# Shaping a minibinder against a YgjP-like metallopeptidase domain

The target was a YgjP-like metallopeptidase domain-containing protein from Bacteroidota.

Target sequence: MGTLRAGDLVFTLSRSVRKSVGLTIRKDGSVHVRAPFWLPVQEVIRMVSGKSSWVRSKQQTMKNQQVIPAPGPELNRIKKQALLKFRMIASPWEEHFRVRYGVAPKKWTVREMNTRWGSCSTATGRITLNLRLYYKPDACIEYIVVHELCHLIHPNHGKDFYTLLERELPDWKTSRKQLKA

Its site combined an exposed strand, Val21 to Arg26, with a helical face bearing Met47, Lys51, Trp54 and Lys58. Positive side chains, including Arg18, Lys19, Lys27 and Arg34, surrounded the strand.

The 67-residue starting binder: MFRFYLYRPEPGTTYVPPDAEPSIVFDVDIEDEDALLERAVLKALRENGIPESDAAKYFVNIEEIDN

Predicted complex (target, then binder):
């Protein structure tokens, strides 16, 4: 099962013996598409792109009413979906930091966190992202991803850290403000 | 519970425009399983006098809702 993108919309795709193409939005805002095995993936992406406004509107409504499930299979499913989405956003930035700065995380993880949106352990190379980011705009997720990658180079929030962050993501302050709201 | 929005292309095409209105909207309380979701679509088409062979012409949006 892979993760696909139709513009800014991230979804999972499964194939089966079916006639119609179906797009399901669950209460956690996750999107799963079911398609017949004969339909090319490019056509699936095009059809999903055609409904992106509808999807975003429903996702926003669900975010306003969201409740994180208790520990169990549904929470595990949401964590897997969140990690997939975070990895899709993080992948080009991870490659960029590897090429430009010679750094990369050893592992991305997702955890419910009370006091922060992410953390970076330079000792282990682990970057942890808050599950609640899953319900934030993609730009906010991107900002936290880049922020934590910057910690692989500058562990503290000094002048050098912000110089790097500003260079890599010039409009980062907009996303930070959105996360504080 | 799930709310289904069935979108049909204009006659003579297979394309559903991004701003199309749904042809059929209905709610059903079923599990989130492929066979059940597809059966709900086919039943809705049948109840509206539409042959099951036309199911391939539809794009289906499904929203999880509260009971």

The binder's third strand paired with that target strand. All structures, and all verdicts on whether a change helped or harmed binding, came from calculation rather than experiment. Each variant was made from the current lead and compared with it.

## The first helix and its surroundings

The first variant changed binder tyrosine 15 to leucine and leucine 37 to glutamine. Tyr15 had grazed target Arg46, and Leu37 had rested against target Arg34. The pair brought a large predicted gain and was carried forward. Leu15 packed against Arg46, while Gln37 kept the Arg34 contact and added a hydrogen bond to target Thr24. An amide may suit this polar patch better than a hydrocarbon, though neither change was tested alone.

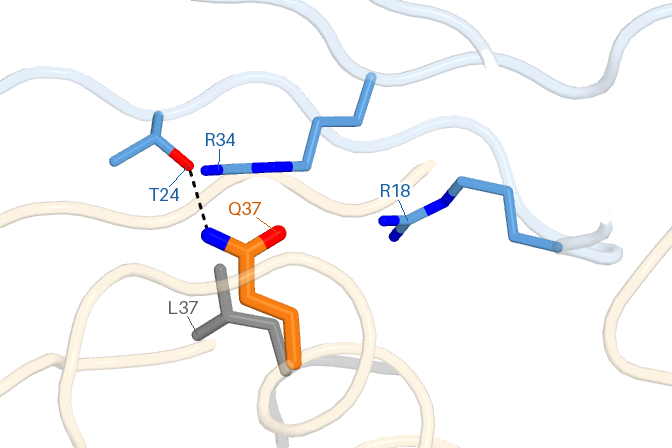
Leucine 37 to glutamine near target Arg18, Thr24 and Arg34, with the old side chain gray, the new one orange and target residues blue. Dashes in these pictures mark polar contacts in a single prediction; the text counts only contacts that most of the models share.

Binder Glu38 formed a salt bridge with target Arg18 and hydrogen bonds to Ser20 and the Lys19 backbone. Changing glutamate 38 to tyrosine was disfavored by the calculation. The ring lay against Arg18 and Lys19 and kept the backbone bond, but the salt bridge and Ser20 bond disappeared. Packing apparently could not replace the negative charge.

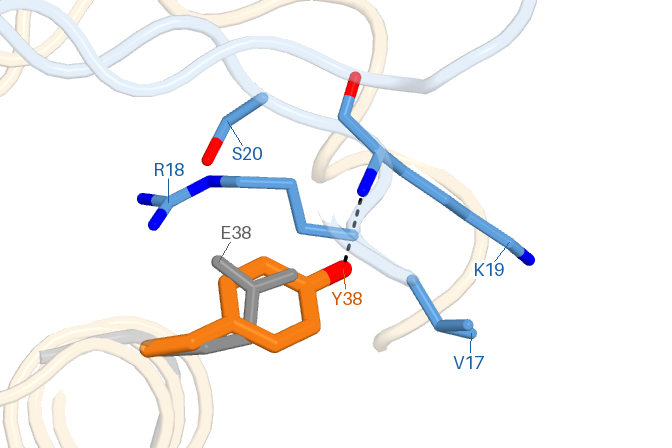
Glutamate 38 to tyrosine beside target Arg18, Lys19 and Ser20.

## The paired strand and nearby helices

Isoleucine 62 to valine came together with glutamate 63 to asparagine. Binder Ile62 had paired with the backbone of target Leu23 and Ile25 and touched Thr24; Glu63 had lain against target Trp54 and formed a salt bridge with Lys58. The predicted loss was large, and no reliable bound arrangement emerged. Both side chains were shortened and a charge removed, so the cause remained ambiguous.

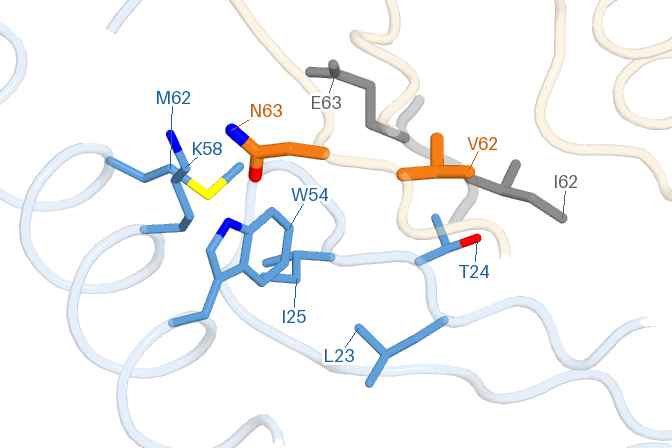
Isoleucine 62 to valine and glutamate 63 to asparagine, overlaid near target Thr24, Trp54 and Lys58.

Glutamate 63 to aspartate shortened only the binder side chain meeting target Trp54 and Lys58. This was computed to be strongly unfavorable. Asp63 retained those contacts, salt bridge included, although two other binder residues lost interactions with target Arg26. The local contacts did not explain so large an effect.

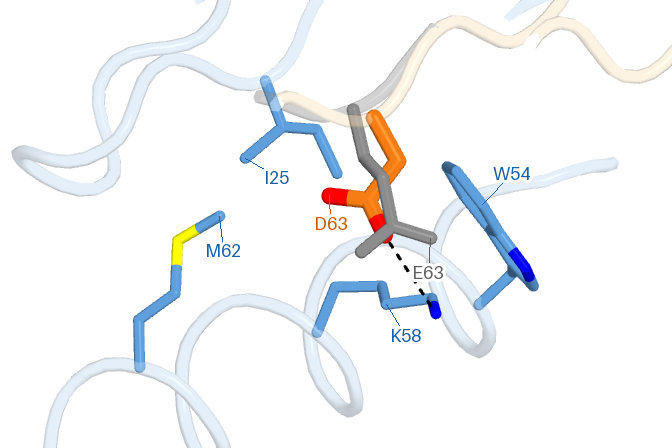
Glutamate 63 to aspartate beside target Trp54 and Lys58.

Another variant changed aspartate 34 to glutamate and phenylalanine 59 to leucine. Binder Asp34 had engaged target Ser16, Arg18 and Arg34, while Phe59 had nestled among target Val21, Leu23, Met47 and Lys51. The calculation strongly disfavored the pair. Glu34 added a salt bridge to Arg34, but binder Glu38 lost its bridge to Arg18, and Leu59 reached only Met47. Either displaced charge pairing or thinner packing could have been responsible.

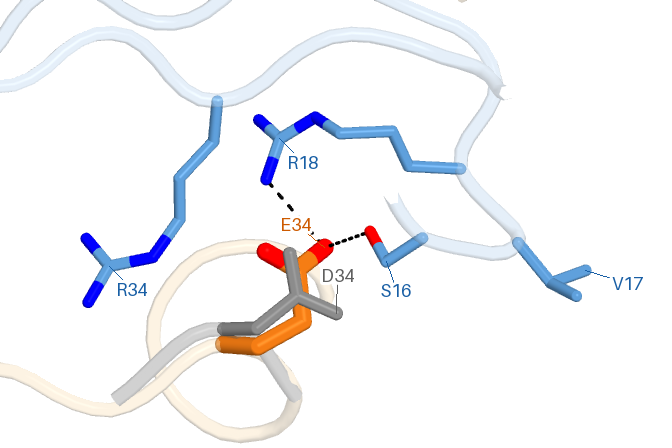
Aspartate 34 to glutamate among target Ser16, Arg18 and Arg34.

Serine 53 to glutamate and tyrosine 58 to methionine altered two peripheral binder residues: Ser53 had only brushed target Lys19, and Tyr58 target Ser20 and Val21. A large predicted loss followed, with the binder's placement left uncertain. Such faint contacts could not account for it, which suggested an effect on the binder's own fold.

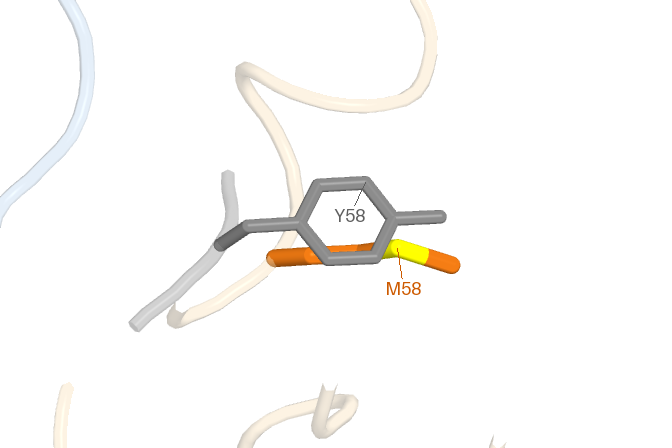
Tyrosine 58 to methionine, overlaid on the earlier pose, with no target residue close enough to draw.

## The loops and the interface rim

Proline 9 to phenylalanine was combined with alanine 56 to proline. Binder Pro9 had no lasting target contact, and Ala56 had leaned on target Lys19. This variant was computed to be favorable and became the current lead. Phe9 reached target Met47, Pro56 stayed against Lys19, and binder Thr14 gained a backbone hydrogen bond with target Arg46 as Leu15 lost its packing there. Covering the oily methionine or stiffening the second helix may have helped.

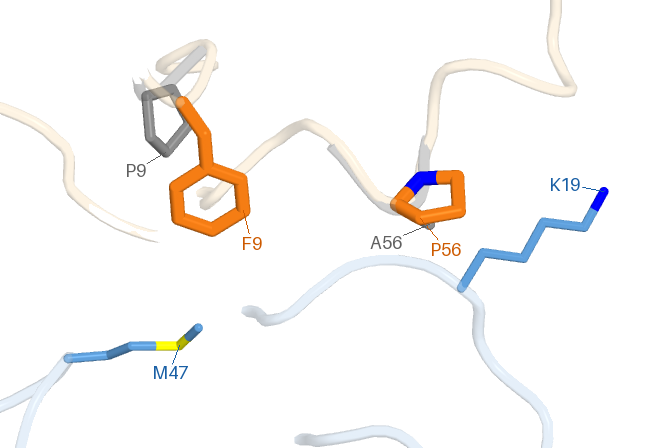
Alanine 56 to proline and proline 9 to phenylalanine, with target Lys19 and Met47.

Binder Ala55 also touched target Lys19, and Asp66 formed a salt bridge with target Lys27. Changing alanine 55 to proline and aspartate 66 to tyrosine produced a large predicted loss. The binder shifted, and neither new residue held a steady contact. Proline may have distorted the helix here, while tyrosine lacked a charge to pair with the lysine.

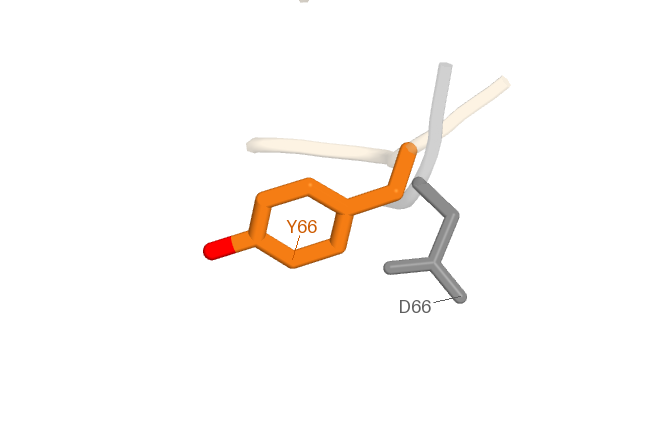
Aspartate 66 to tyrosine, with no target residue near enough to appear.

Next came phenylalanine 2 to histidine with glutamate 64 to lysine. Binder Phe2 had packed against target Thr24; Glu64 had formed a salt bridge with target Arg26 and hydrogen bonds to the Ile25 and Lys27 backbone. The result was strongly unfavorable in the calculation. His2 made no stable contact, Lys64 merely skimmed the target, and the Asp66 salt bridge vanished. Repulsion from Arg26 and Lys27 was a plausible contributor.

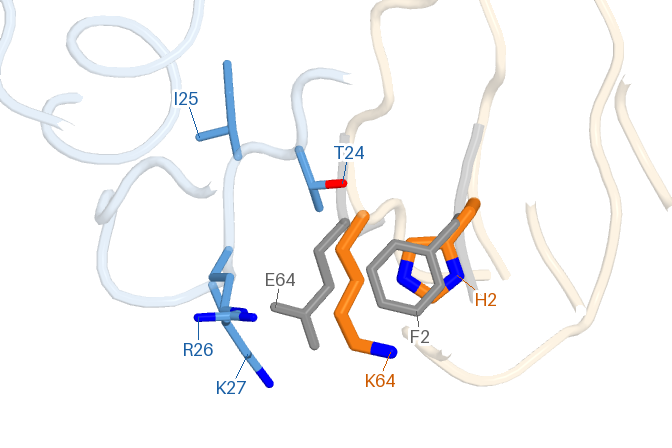
Glutamate 64 to lysine and phenylalanine 2 to histidine near target Thr24, Arg26 and Lys27.

Aspartate 32 to glutamine accompanied glutamate 52 to lysine. Binder Asp32 had bridged target Arg26 and Arg34, whereas Glu52 had scarcely met target Lys19. The calculation disfavored this variant. Gln32 gained a hydrogen bond to target Thr24 but gave up both salt bridges, and Lys52 remained peripheral. Both changes made the binder less negative, probably a poor match for this basic surface.

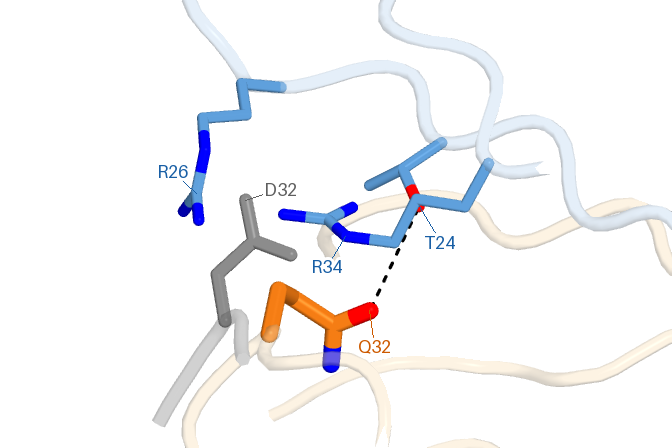
Aspartate 32 to glutamine beside target Thr24, Arg26 and Arg34.

## Side chains along the binder's sheet

Phenylalanine 2 to aspartate, made alone, replaced the binder ring resting on target Thr24. The predicted loss was large, and the complex could not be modelled with confidence. Despite the nearby arginines, this position seemed to need nonpolar bulk, perhaps for the fold as well as the interface.

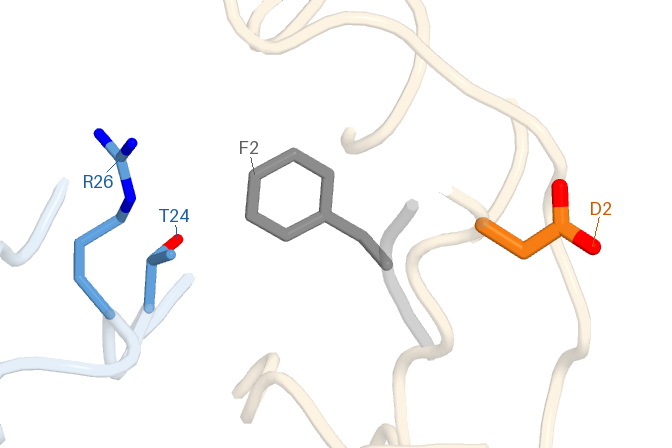
Phenylalanine 2 to aspartate, overlaid near target Thr24 and Arg26.

Tyrosine 58 to glycine removed a binder side chain that only grazed target Ser20 and Val21. It was strongly disfavored by the calculation, which found no dependable binding position. As with the earlier methionine variant, the ring may have been needed to support the binder's strand.

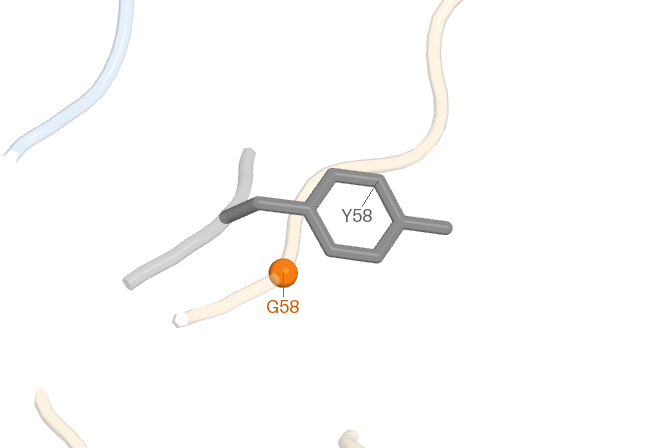
Tyrosine 58 to glycine, overlaid on the earlier pose, with no target residue within drawing range.

Phenylalanine 59 to leucine returned, now with valine 60 to tyrosine. Binder Phe59 had spanned target Val21, Leu23, Met47 and Lys51, and Val60 had paired with the Val21 and Leu23 backbone. The combination was computed to be highly unfavorable. Tyr60 preserved that pairing and added a hydrogen bond to target Arg18, but Leu59 lost Leu23 and Met47. Both Leu59 variants thus hinted that leucine underfilled this pocket, though neither isolated it.

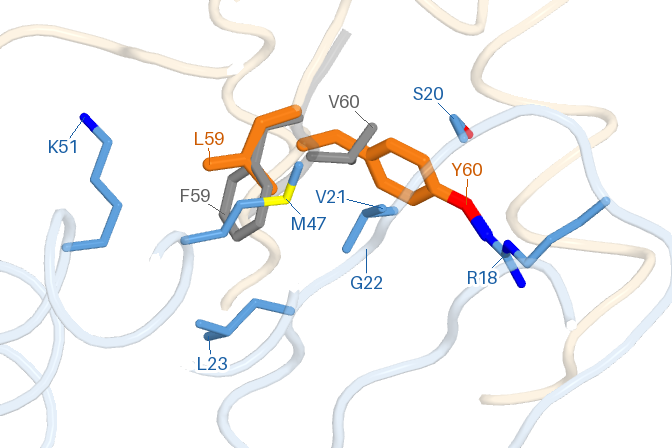
Valine 60 to tyrosine and phenylalanine 59 to leucine, with target Arg18, Val21, Leu23, Met47 and Lys51.

Tyrosine 7 to asparagine and isoleucine 62 to leucine changed binder residues lying against target Lys51 and Thr24, respectively. Predicted binding was essentially unchanged, and the current lead was retained. Asn7 made only a glancing contact, while Leu62 reproduced the packing and backbone bonds of isoleucine. Both positions appeared to allow some latitude.

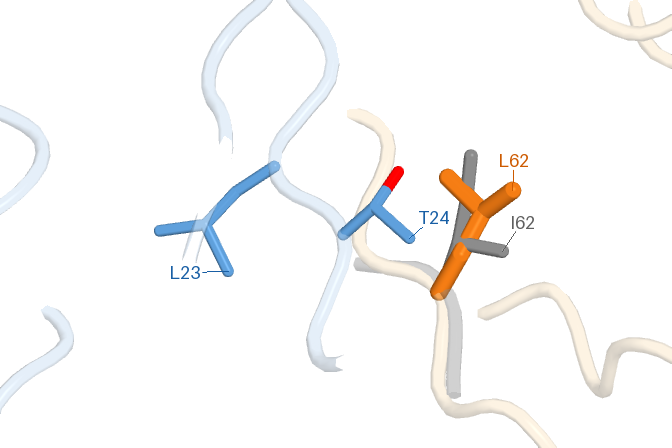
Isoleucine 62 to leucine beside target Leu23 and Thr24.

## The basic flanks and the tryptophan patch

Glutamate 38 to lysine and aspartate 66 to proline replaced the binder's salt-bridge partners for target Arg18 and Lys27. A large predicted loss resulted, without a trustworthy pose. Two charge pairs were removed and a positive group introduced near Arg18, consistent with the earlier suggestion that position 38 needed an acid.

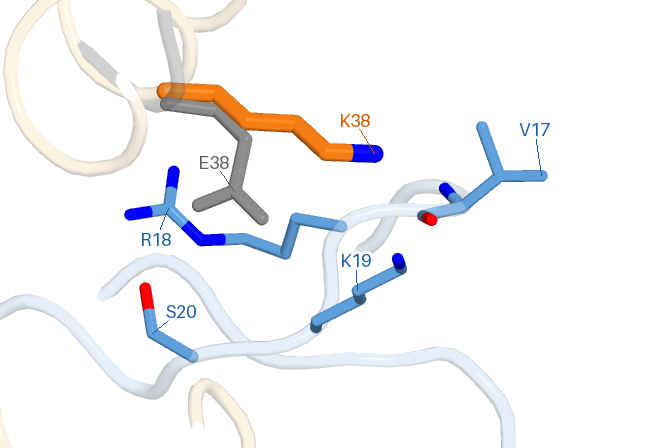
Glutamate 38 to lysine, overlaid near target Arg18, Lys19 and Ser20.

Binder Asn61 packed against target Trp54. Changing asparagine 61 to leucine was favored by the calculation, and this variant became the current lead. Leu61 touched target Leu23 and Lys51 as well as Trp54, and binder Tyr5 regained a hydrogen bond to target Lys58. Leucine probably fitted the nonpolar space between strand and helix better than an amide.

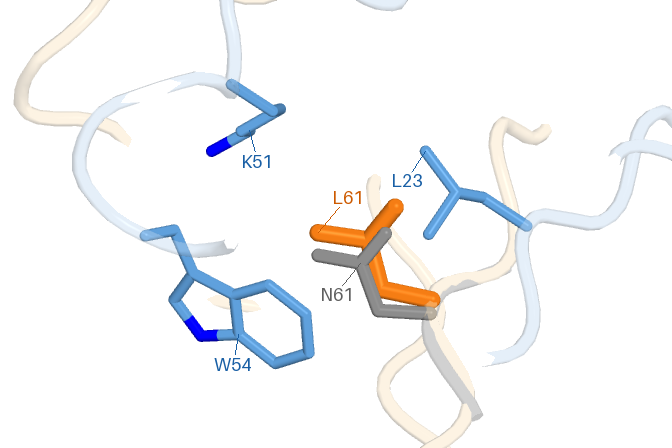
Asparagine 61 to leucine among target Leu23, Lys51 and Trp54.

Leucine 61 to tyrosine and glutamate 64 to phenylalanine put rings at that spot and at the binder position engaging target Arg26 and Lys27. The calculation strongly disfavored them. Tyr61 traded target Lys51 for Ile25; Phe64 kept the strand pairing but lost the salt bridge and the Lys27 hydrogen bond. The missing charge, extra bulk or both may have mattered.

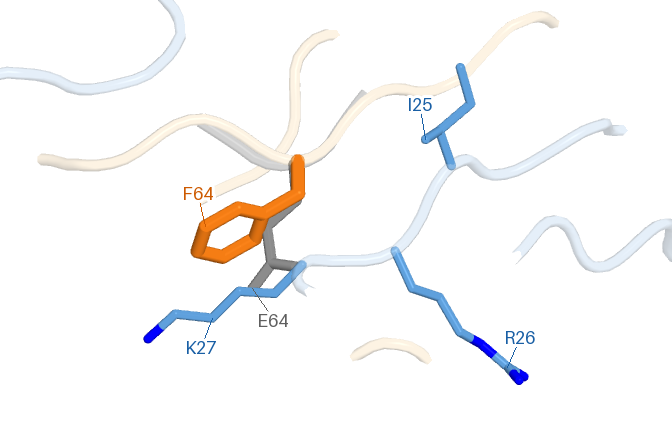
Glutamate 64 to phenylalanine beside target Ile25, Arg26 and Lys27.

Leucine 61 to glycine with glutamate 64 to arginine altered the same contacts, with target Leu23, Lys51 and Trp54 and with Ile25, Arg26 and Lys27. The predicted loss was large. Gly61 hardly reached the target, and Arg64 lost the backbone pairing with Ile25. An emptied pocket and charge repulsion could each have contributed.

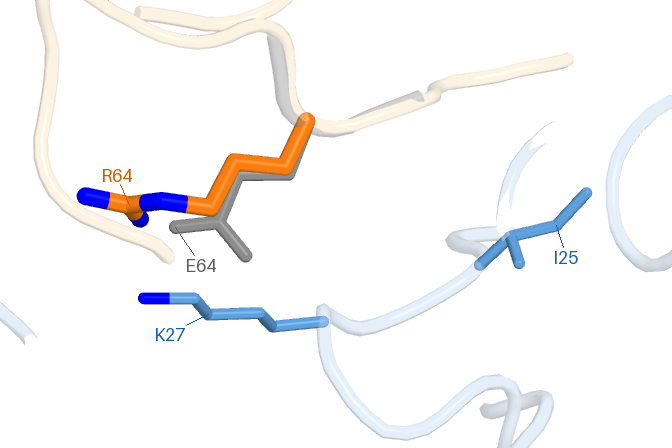
Glutamate 64 to arginine near target Ile25 and Lys27.

## What the target wanted from a binder

The best design was the variant that introduced Leu61, also carrying Phe9, Leu15, Gln37 and Pro56. It showed a large predicted gain over the start, with a confidently modelled interface.

Its sequence: MFRFYLYRFEPGTTLVPPDAEPSIVFDVDIEDEDALQERAVLKALRENGIPESDAPKYFVLIEEIDN

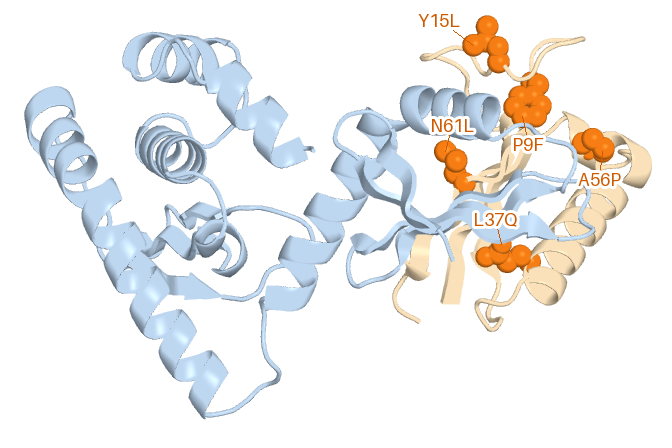
The whole final complex, with the target pale blue, the binder pale orange and side chains differing from the start as orange spheres.

The predictions favored a binder strand pairing with the target through positions 60, 62 and 64, with Phe59 and Leu61 filling the nonpolar space beside target Leu23. Phe9 against target Met47 and Gln37 bonding to target Thr24 belonged to favorable pairs of changes. Around this core, the calculations preferred binder acids facing target bases: Asp32 and Glu64 at Arg26, Asp34 and Glu38 at Arg18, Glu63 at Lys58 and Asp66 at Lys27, though only Glu38 and Glu63 were tested singly.

They disfavored variants that neutralized or reversed those charges, shortened Glu63, or shrank the side chains at 59 and 61. They also favored keeping the binder's rings at positions 2 and 58, even though Tyr58 hardly contacted the target.